# Mutating a nanobody against an Acinetobacter HicA family toxin

The starting design is a 126-residue nanobody (VHH) modelled against a HicA family toxin from an Acinetobacter type II toxin-antitoxin system. All structures and binding effects described here are computed rather than measured.

Target sequence: MYYSKDKDINAYVKRLLKHKSFRIISGKKHDQLCIFEQRKLAIPSTPSKQRSYIEFKNTVKRILRELGVSNYEAIL

Starting design: QVQLQESGGGLVQAGGSLRLSCAASGRITDFDQVGWYRQAPGKEREFVATITSEGLTAYADSVKGRFTISRDNAKNTVYLQMNSLKPEDTAVYYCAAVKWIYRGSSGHPTGSRRYWGQGTQVTVSS

Computed backbone of the complex, before any changes:
Amino acid sequence: MYYSKDKDINAYVKRLLKHKSFRIISGKKHDQLCIFEQRKLAIPSTPSKQRSYIEFKNTVKRILRELGVSNYEAIL
Amino acid sequence: QVQLQESGGGLVQAGGSLRLSCAASGRITDFDQVGWYRQAPGKEREFVATITSEGLTAYADSVKGRFTISRDNAKNTVYLQMNSLKPEDTAVYYCAAVKWIYRGSSGHPTGSRRYWGQGTQVTVSS
């Protein structure tokens, strides 16, 4: 299953989806990552920047921190 | 079908504590998340805390450090320990359970269904 043409983003999303904290919301232009049923984050489908993976991962980490998630380091 | 029963609400003075319970009629581990929402008069229902079937927890910013969600699978119950209560915590507290929906052969959830309890009143006096 592909959520992004960026291979690192795609692999990261697949890893997150092994946890019950995450699911996909299908969209017309972009799929969204739903986090704890509380936050939604667009998944870059065709990112043009080399650091898009790092930015996406840092955004996920920030959301988990804002939600006070216990042991969120184990999810990453 | 699925029934969720809240208990433990009441009147408490500011700075006090209460523990809410949510008992499920089915197995609590059949849900992907179970959590708490609250609704104060004149406001929209808002997220408070949730716990996943794996035991991971998440909280609204307004309750972090004061509230703790936990689960006892043997008793089929989810708890919300509320400490350092403030008047702004006054609300009806609802238990909510989430079950993921799988469609086709994707191997991951594509939707969710939410079940609500009837609510329990928490009133914090100053």
């Amino acid at each position: 299953m592909y959520y992004s043409k960026d291979k690192d983003i795609n692999a990261y999303v697949k890893r997150l989806l092994k946890h019950k904290s995450f699911r996909i919301i299908s969209g017309k232009k972009h799929d969204q990552l739903c986090i704890f049923e509380q936050r939604k984050l667009a998944i870059p489908s065709t990112p043009s920047k080399q650091r898009s993976y790092i930015e996406f991962k840092n955004t996920v980490k920030r959301i988990l921190r804002e939600l006070g998630v216990s042991n969120y380091e184990a999810i990453l | 079908q699925v029934q969720l029963q809240e208990s433990g609400g009441g009147l408490v003075q500011a700075g006090g504590s209460l523990r809410l319970s949510c008992a499920a009629s089915g197995r609590i581990t059949d849900f992907d998340q179970v959590g708490w929402y609250r609704q104060a008069p004149g406001k929209e229902r808002e997220f408070v805390a949730t716990i996943t079937s794996e035991g991971l927890t998440a909280y609204a910013d307004s309750v972090k450090g004061r509230f703790t969600i936990s689960r006892d699978n043997a008793k089929n119950t989810v708890y919300l320990q509320m400490n350092s209560l403030k008047p702004e915590d006054t609300a009806v507290y609802y238990c909510a359970a989430v079950k993921w929906i799988y469609r086709g052969s994707s191997g991951h959830p594509t939707g969710s269904r939410r079940y609500w309890g009837q609510g329990t009143q928490v009133t914090v006096s100053s």

Numbering is sequential along each chain and follows no antibody scheme. The binder's CDR2 lies across target H19, K20, F36 and I75 and makes backbone hydrogen bonds with target L67 and S70. In CDR1, D32 forms a salt bridge with target K20. CDR3 reaches target K20, F22, R23, I24 and E37, while framework residues meet target Q38 and E66.

Each trial mutates the best design so far, called the template.

## Trial 1: R114->H

R114, in the binder's CDR3, only grazes target E37. With R114->H in place, the binder is predicted to outbind the starting design, and it becomes the template. The histidine is just as marginal a neighbour of E37, so the contacts do not explain the gain.

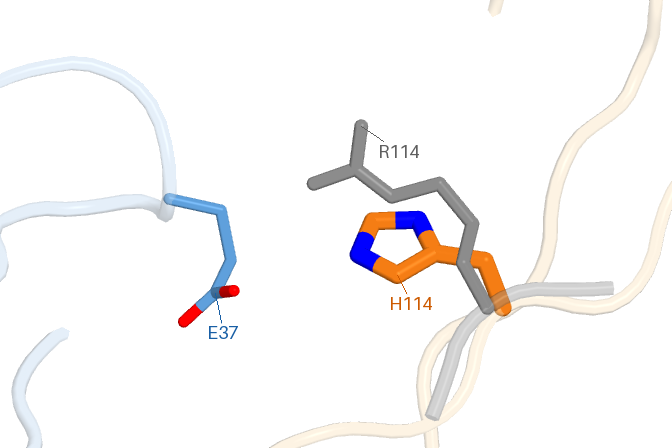
R114->H beside target E37, with the old side chain gray, the new one orange and the target blue. Only one of the repeated predictions is pictured each time, with dashes for its possible hydrogen bonds; the text goes by what most predictions agree on, which may be fewer bonds.

## Trial 2: H108->F + S112->N

In the template's CDR3, H108 rests on target L17, while S112 lies against target R23 and hydrogen bonds to target E37. The double mutant is expected to bind less avidly than the template and is dropped. Both new residues keep these contacts, and binder L56 gains one with target F36. The loss has no evident cause and cannot be assigned to either mutation.

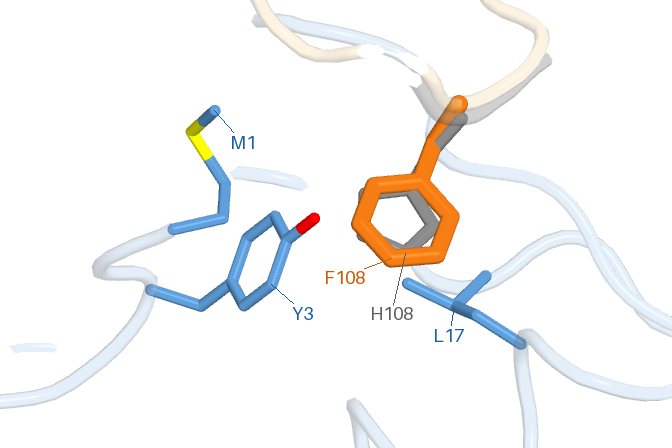
H108->F with target M1, Y3 and L17.

## Trial 3: G55->S

G55 in CDR2 sits at the fringe of target S70. G55->S renders the binder neither more nor less potent in predicted binding, and the template keeps glycine. The serine remains peripheral, although binder H108 picks up target M1. This position probably has room for a small side chain but little use for it.

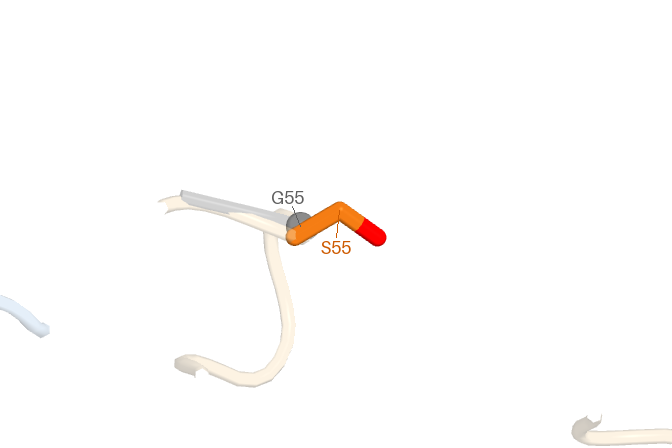
G55->S, with no target residue near enough to be drawn.

## Trial 4: T57->H

T57 in CDR2 hydrogen bonds to target S70 through both its backbone and its side chain. The binder bearing T57->H is predicted to underperform the template, so threonine stays. Histidine loses those bonds and only brushes target F36, G68, V69 and S70. Its ring probably keeps the two backbones from pairing.

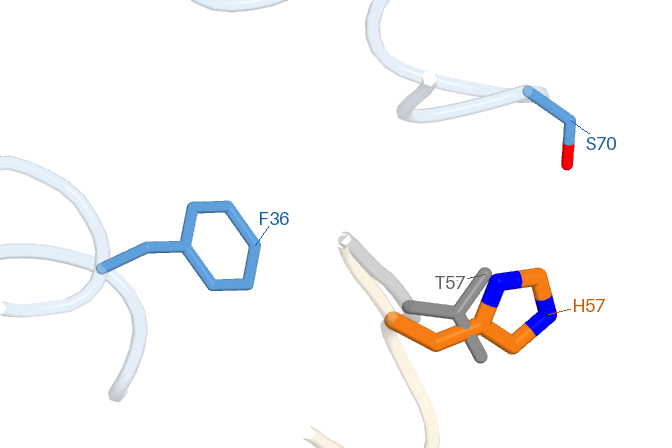
T57->H with target F36 and S70.

## Trial 5: A58->Y

The methyl group of A58, in CDR2, sits against target F36. A58->Y yields a far looser binder in the prediction and is discarded. The mutant cannot be placed reliably on the target, so its contacts are unknown. A likely explanation is that tyrosine overfills the space beside F36.

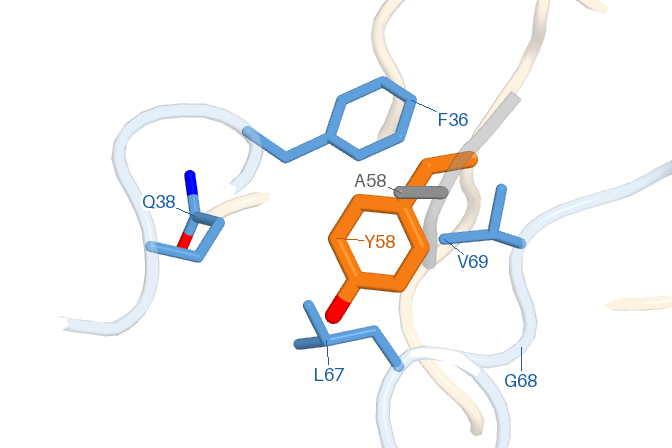
A58->Y with target F36, Q38, L67, G68 and V69.

## Trial 6: T52->F + A58->M

Binder T52 and A58 both contact target F36, and T52 also meets target K20. With both mutations in place, predicted binding falls far below that of the template, which stands. No dependable binding mode emerges. Crowding around F36 is plausible, but either larger side chain could be responsible.

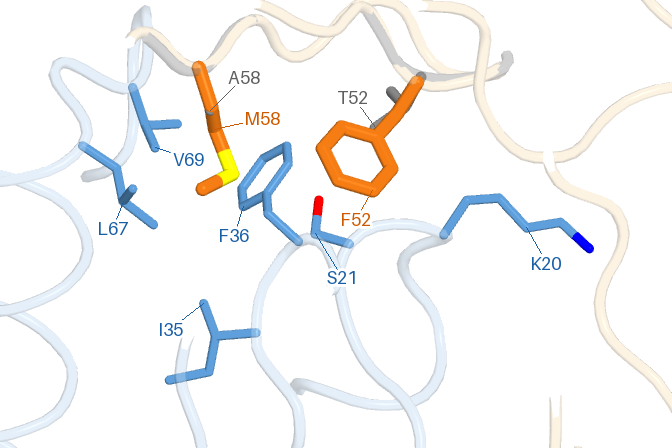
T52->F + A58->M laid onto the template's pose, with target K20, S21, I35, F36, L67 and V69.

## Trial 7: S112->H

Binder S112 touches target R23 and hydrogen bonds to target E37. The S112->H mutant is expected to bind far less avidly than the template and is rejected. Histidine contacts and hydrogen bonds to R23 but gives up E37. In CDR2, L56 gains target F36, while T52 loses target K20 and T57 loses its backbone pairing with target S70. A residue larger than serine may shift the whole binder.

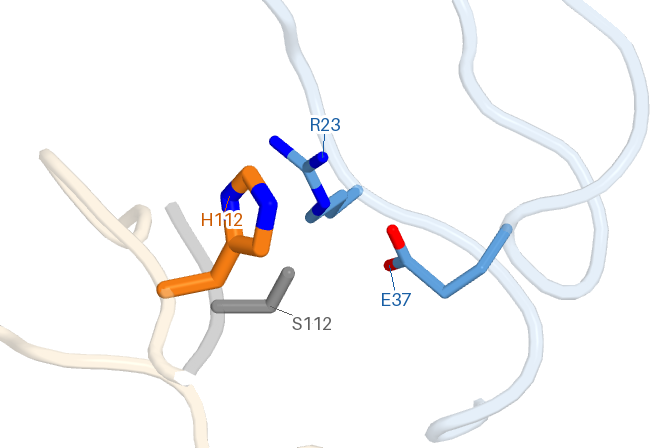
S112->H with target R23 and E37.

## Trial 8: E54->W + A58->V

E54 in CDR2 lies against target H19 and K20 and hydrogen bonds to the K20 backbone, while binder A58 contacts target F36. The pair renders the binder far less potent in predicted binding and is not kept. The modelled complex is too uncertain to yield contacts, and this trial cannot separate the two mutations.

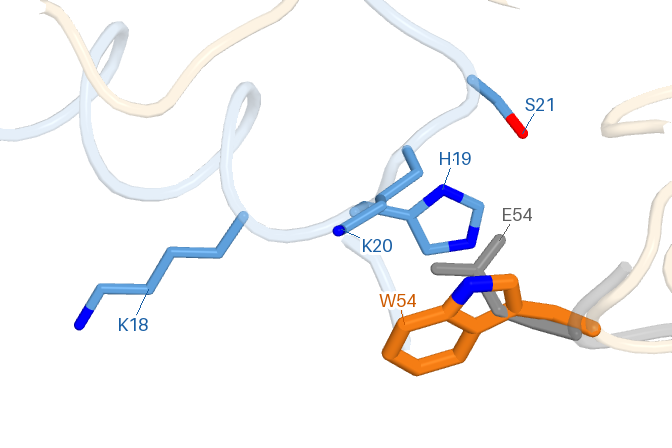
E54->W with target K18, H19, K20 and S21.

## Trial 9: L56->F

In the template, L56 of CDR2 contacts target I75. The binder bearing L56->F is predicted to outperform the template and replaces it. Phenylalanine keeps I75 and adds target H19, F36, N71 and A74, while binder T52 gains target S21. Its shape probably suits this partly hydrophobic patch better than that of leucine.

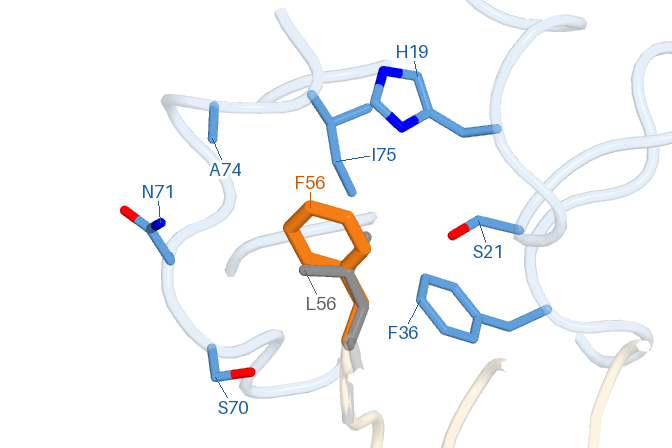
L56->F with target H19, S21, F36, S70, N71, A74 and I75.

## Trial 10: D32->W

D32 in CDR1 lies against target K20 and forms a salt bridge with it. D32->W yields a looser binder by computation, so aspartate stays. Tryptophan still touches the lysine but cannot pair with its charge, which suggests that the charge pairing is what matters here.

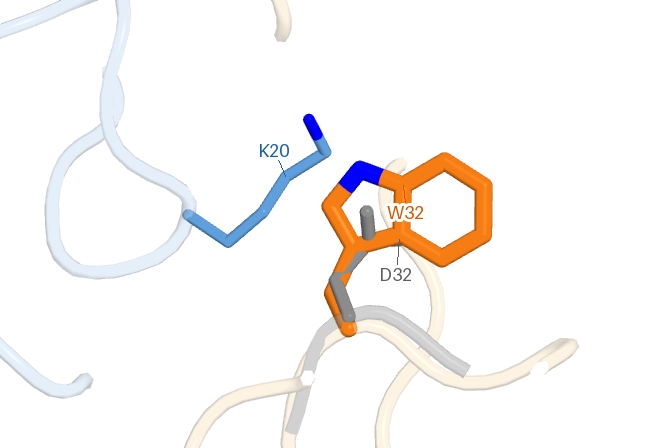
D32->W with target K20.

## Trial 11: W100->S

W100 in CDR3 spans target K20, R23 and E37. With W100->S in place, the binder is predicted to match the template, which is retained. Serine makes no lasting contact. Binder Q33 loses its bond to the target K20 backbone, binder T52 loses target K20 and S21, and binder F56 gains target V69. The large ring apparently contributes less than its contacts imply.

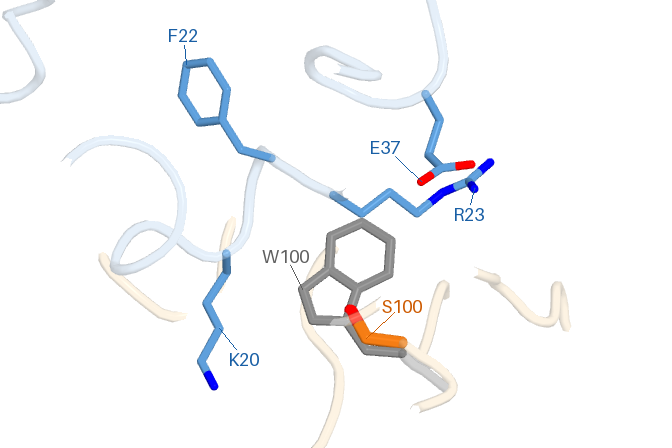
W100->S with target K20, F22, R23 and E37.

## Trial 12: D32->K + A58->P

Binder D32 pairs with target K20, and binder A58 rests on target F36. The double mutant is expected to bind far less avidly than the template and is dropped. The new lysine hardly reaches K20, while proline contacts target F36 and L67.

Binder Q33 trades its hydrogen bond to the K20 backbone for one to the F36 backbone, and its packing moves from F36 to target E37. Binder T50 also loses F36, and F56 gains target V69. Charge repulsion and backbone strain are both plausible, but neither is isolated.

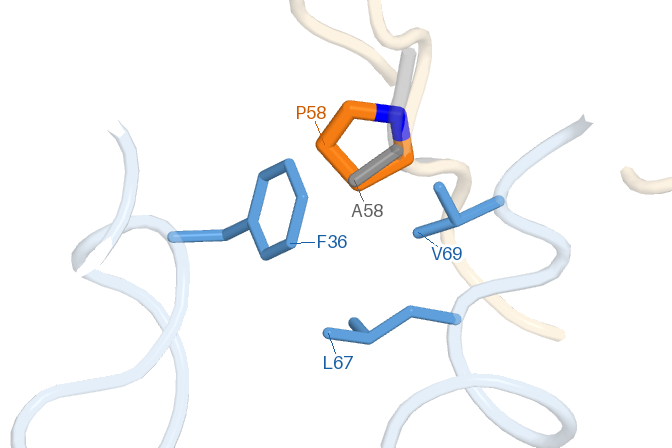
A58->P with target F36, L67 and V69.

## Trial 13: Y59->A

Y59 in CDR2 pairs with target L67 backbone to backbone. Y59->A leaves predicted binding about the same, and the template is unchanged. Alanine keeps the hydrogen bond, although binder F56 loses target F36. The ring is probably dispensable because the bond belongs to the main chain.

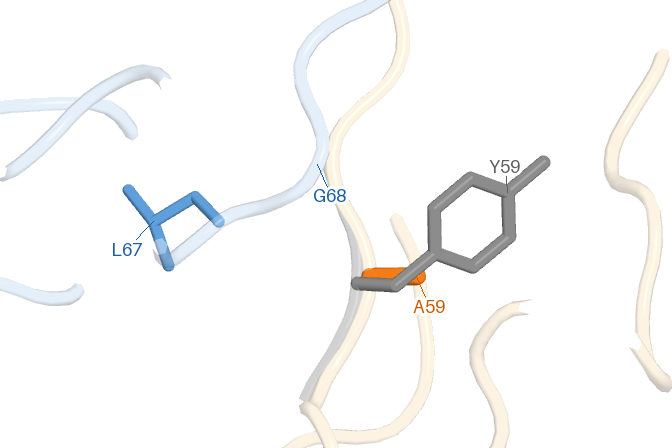
Y59->A with target L67 and G68.

## Trial 14: E54->W

Binder E54, mutated alone this time, contacts target H19 and K20 and bonds to the K20 backbone. The binder bearing E54->W is predicted to underperform the template by a wide margin and is rejected. Tryptophan touches both residues but loses the hydrogen bond, which suggests that packing cannot replace the carboxylate. This mutation could by itself account for the outcome of trial 8.

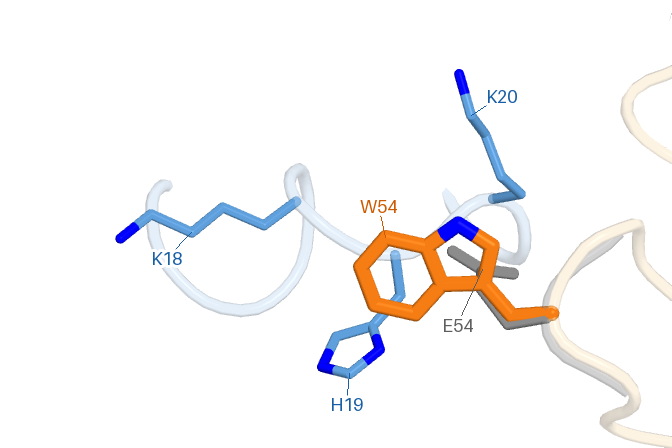
E54->W with target K18, H19 and K20.

## Trial 15: T57->Y

Binder T57 holds target S70 through backbone and side-chain hydrogen bonds. T57->Y yields a far looser binder in the model and is discarded. Tyrosine lies against S70 and hydrogen bonds to it, but the backbone bonds disappear, and binder F56 loses target F36. As with histidine, a bulky ring seems to prevent main-chain pairing.

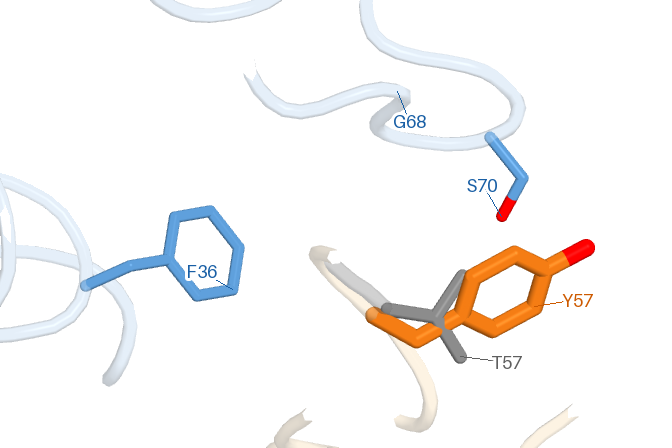
T57->Y with target F36, G68 and S70.

## Trial 16: F56->I

Binder F56 contacts target H19, F36, N71, A74 and I75. With F56->I in place, the binder is predicted to match the template, and phenylalanine stays. Isoleucine retains only F36 and N71, and binder T52 loses target S21. An aromatic ring thus seems unnecessary. Reaching toward N71, which leucine does not, may matter more than the breadth of contact.

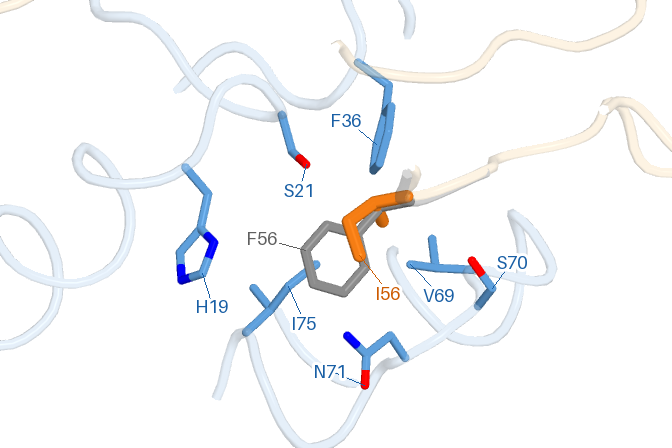
F56->I with target H19, S21, F36, V69, S70, N71 and I75.

## Trial 17: Y59->R + W100->F

Binder Y59 pairs with the backbone of target L67, and binder W100 covers target K20, R23 and E37. The double mutant is expected to bind more avidly than the template and is carried forward. Arginine keeps the L67 pairing and adds a hydrogen bond to the backbone of target E66, while binder K64 loses its own bond there. Phenylalanine contacts target K20, F22 and R23, and binder F56 loses target F36. Neither mutation is tested alone, so the gain belongs to the pair.

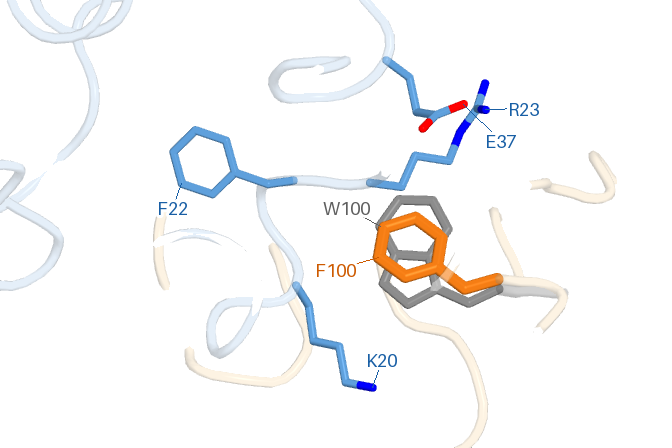
W100->F with target K20, F22, R23 and E37.

## Final design: L56->F + Y59->R + W100->F + R114->H

The design from trial 17 is the best overall. It is predicted to bind far better than the starting design, and its interface is modelled with confidence.

Final sequence: QVQLQESGGGLVQAGGSLRLSCAASGRITDFDQVGWYRQAPGKEREFVATITSEGFTARADSVKGRFTISRDNAKNTVYLQMNSLKPEDTAVYYCAAVKFIYRGSSGHPTGSRHYWGQGTQVTVSS

In this model, binder H114 hydrogen bonds to target E37. Elsewhere in CDR3, Y102 bonds to target K20, H108 bonds to target Y3, and P109 pairs with the backbone of target I24.

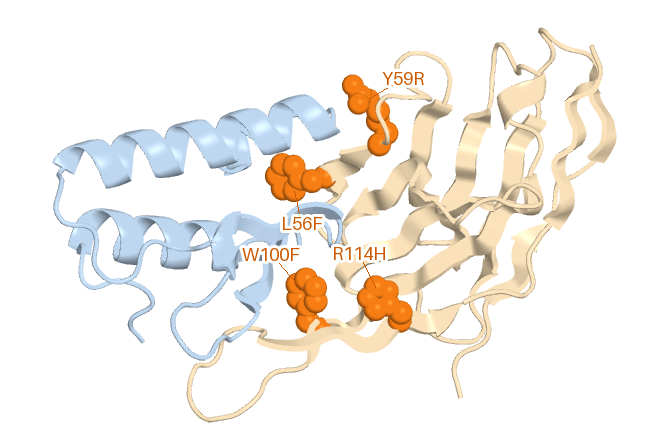
The final complex, with the target pale blue, the binder pale orange and the side chains that differ from the start as orange spheres.

## What this target wants from a binder

The predictions favor a CDR2 that fits closely around target F36 and pairs with the backbone at target L67 and S70. On the binder, that means threonine at 57, alanine at 58, and phenylalanine or isoleucine in preference to leucine at 56. Around target K20 they favor the acidic binder residues D32 and E54, and beside target R23 and E37 the small, polar S112.

Histidine is preferred to arginine at binder position 114, for reasons that remain unclear. Positions 59 and 100 tolerate small side chains, although arginine and phenylalanine together improve predicted binding.

The mutations to avoid are bulky rings at binder positions 57, 58 and 112, and tryptophan in place of either acid near target K20. At these sites, the predictions favor a close fit and intact polar bonds over added bulk.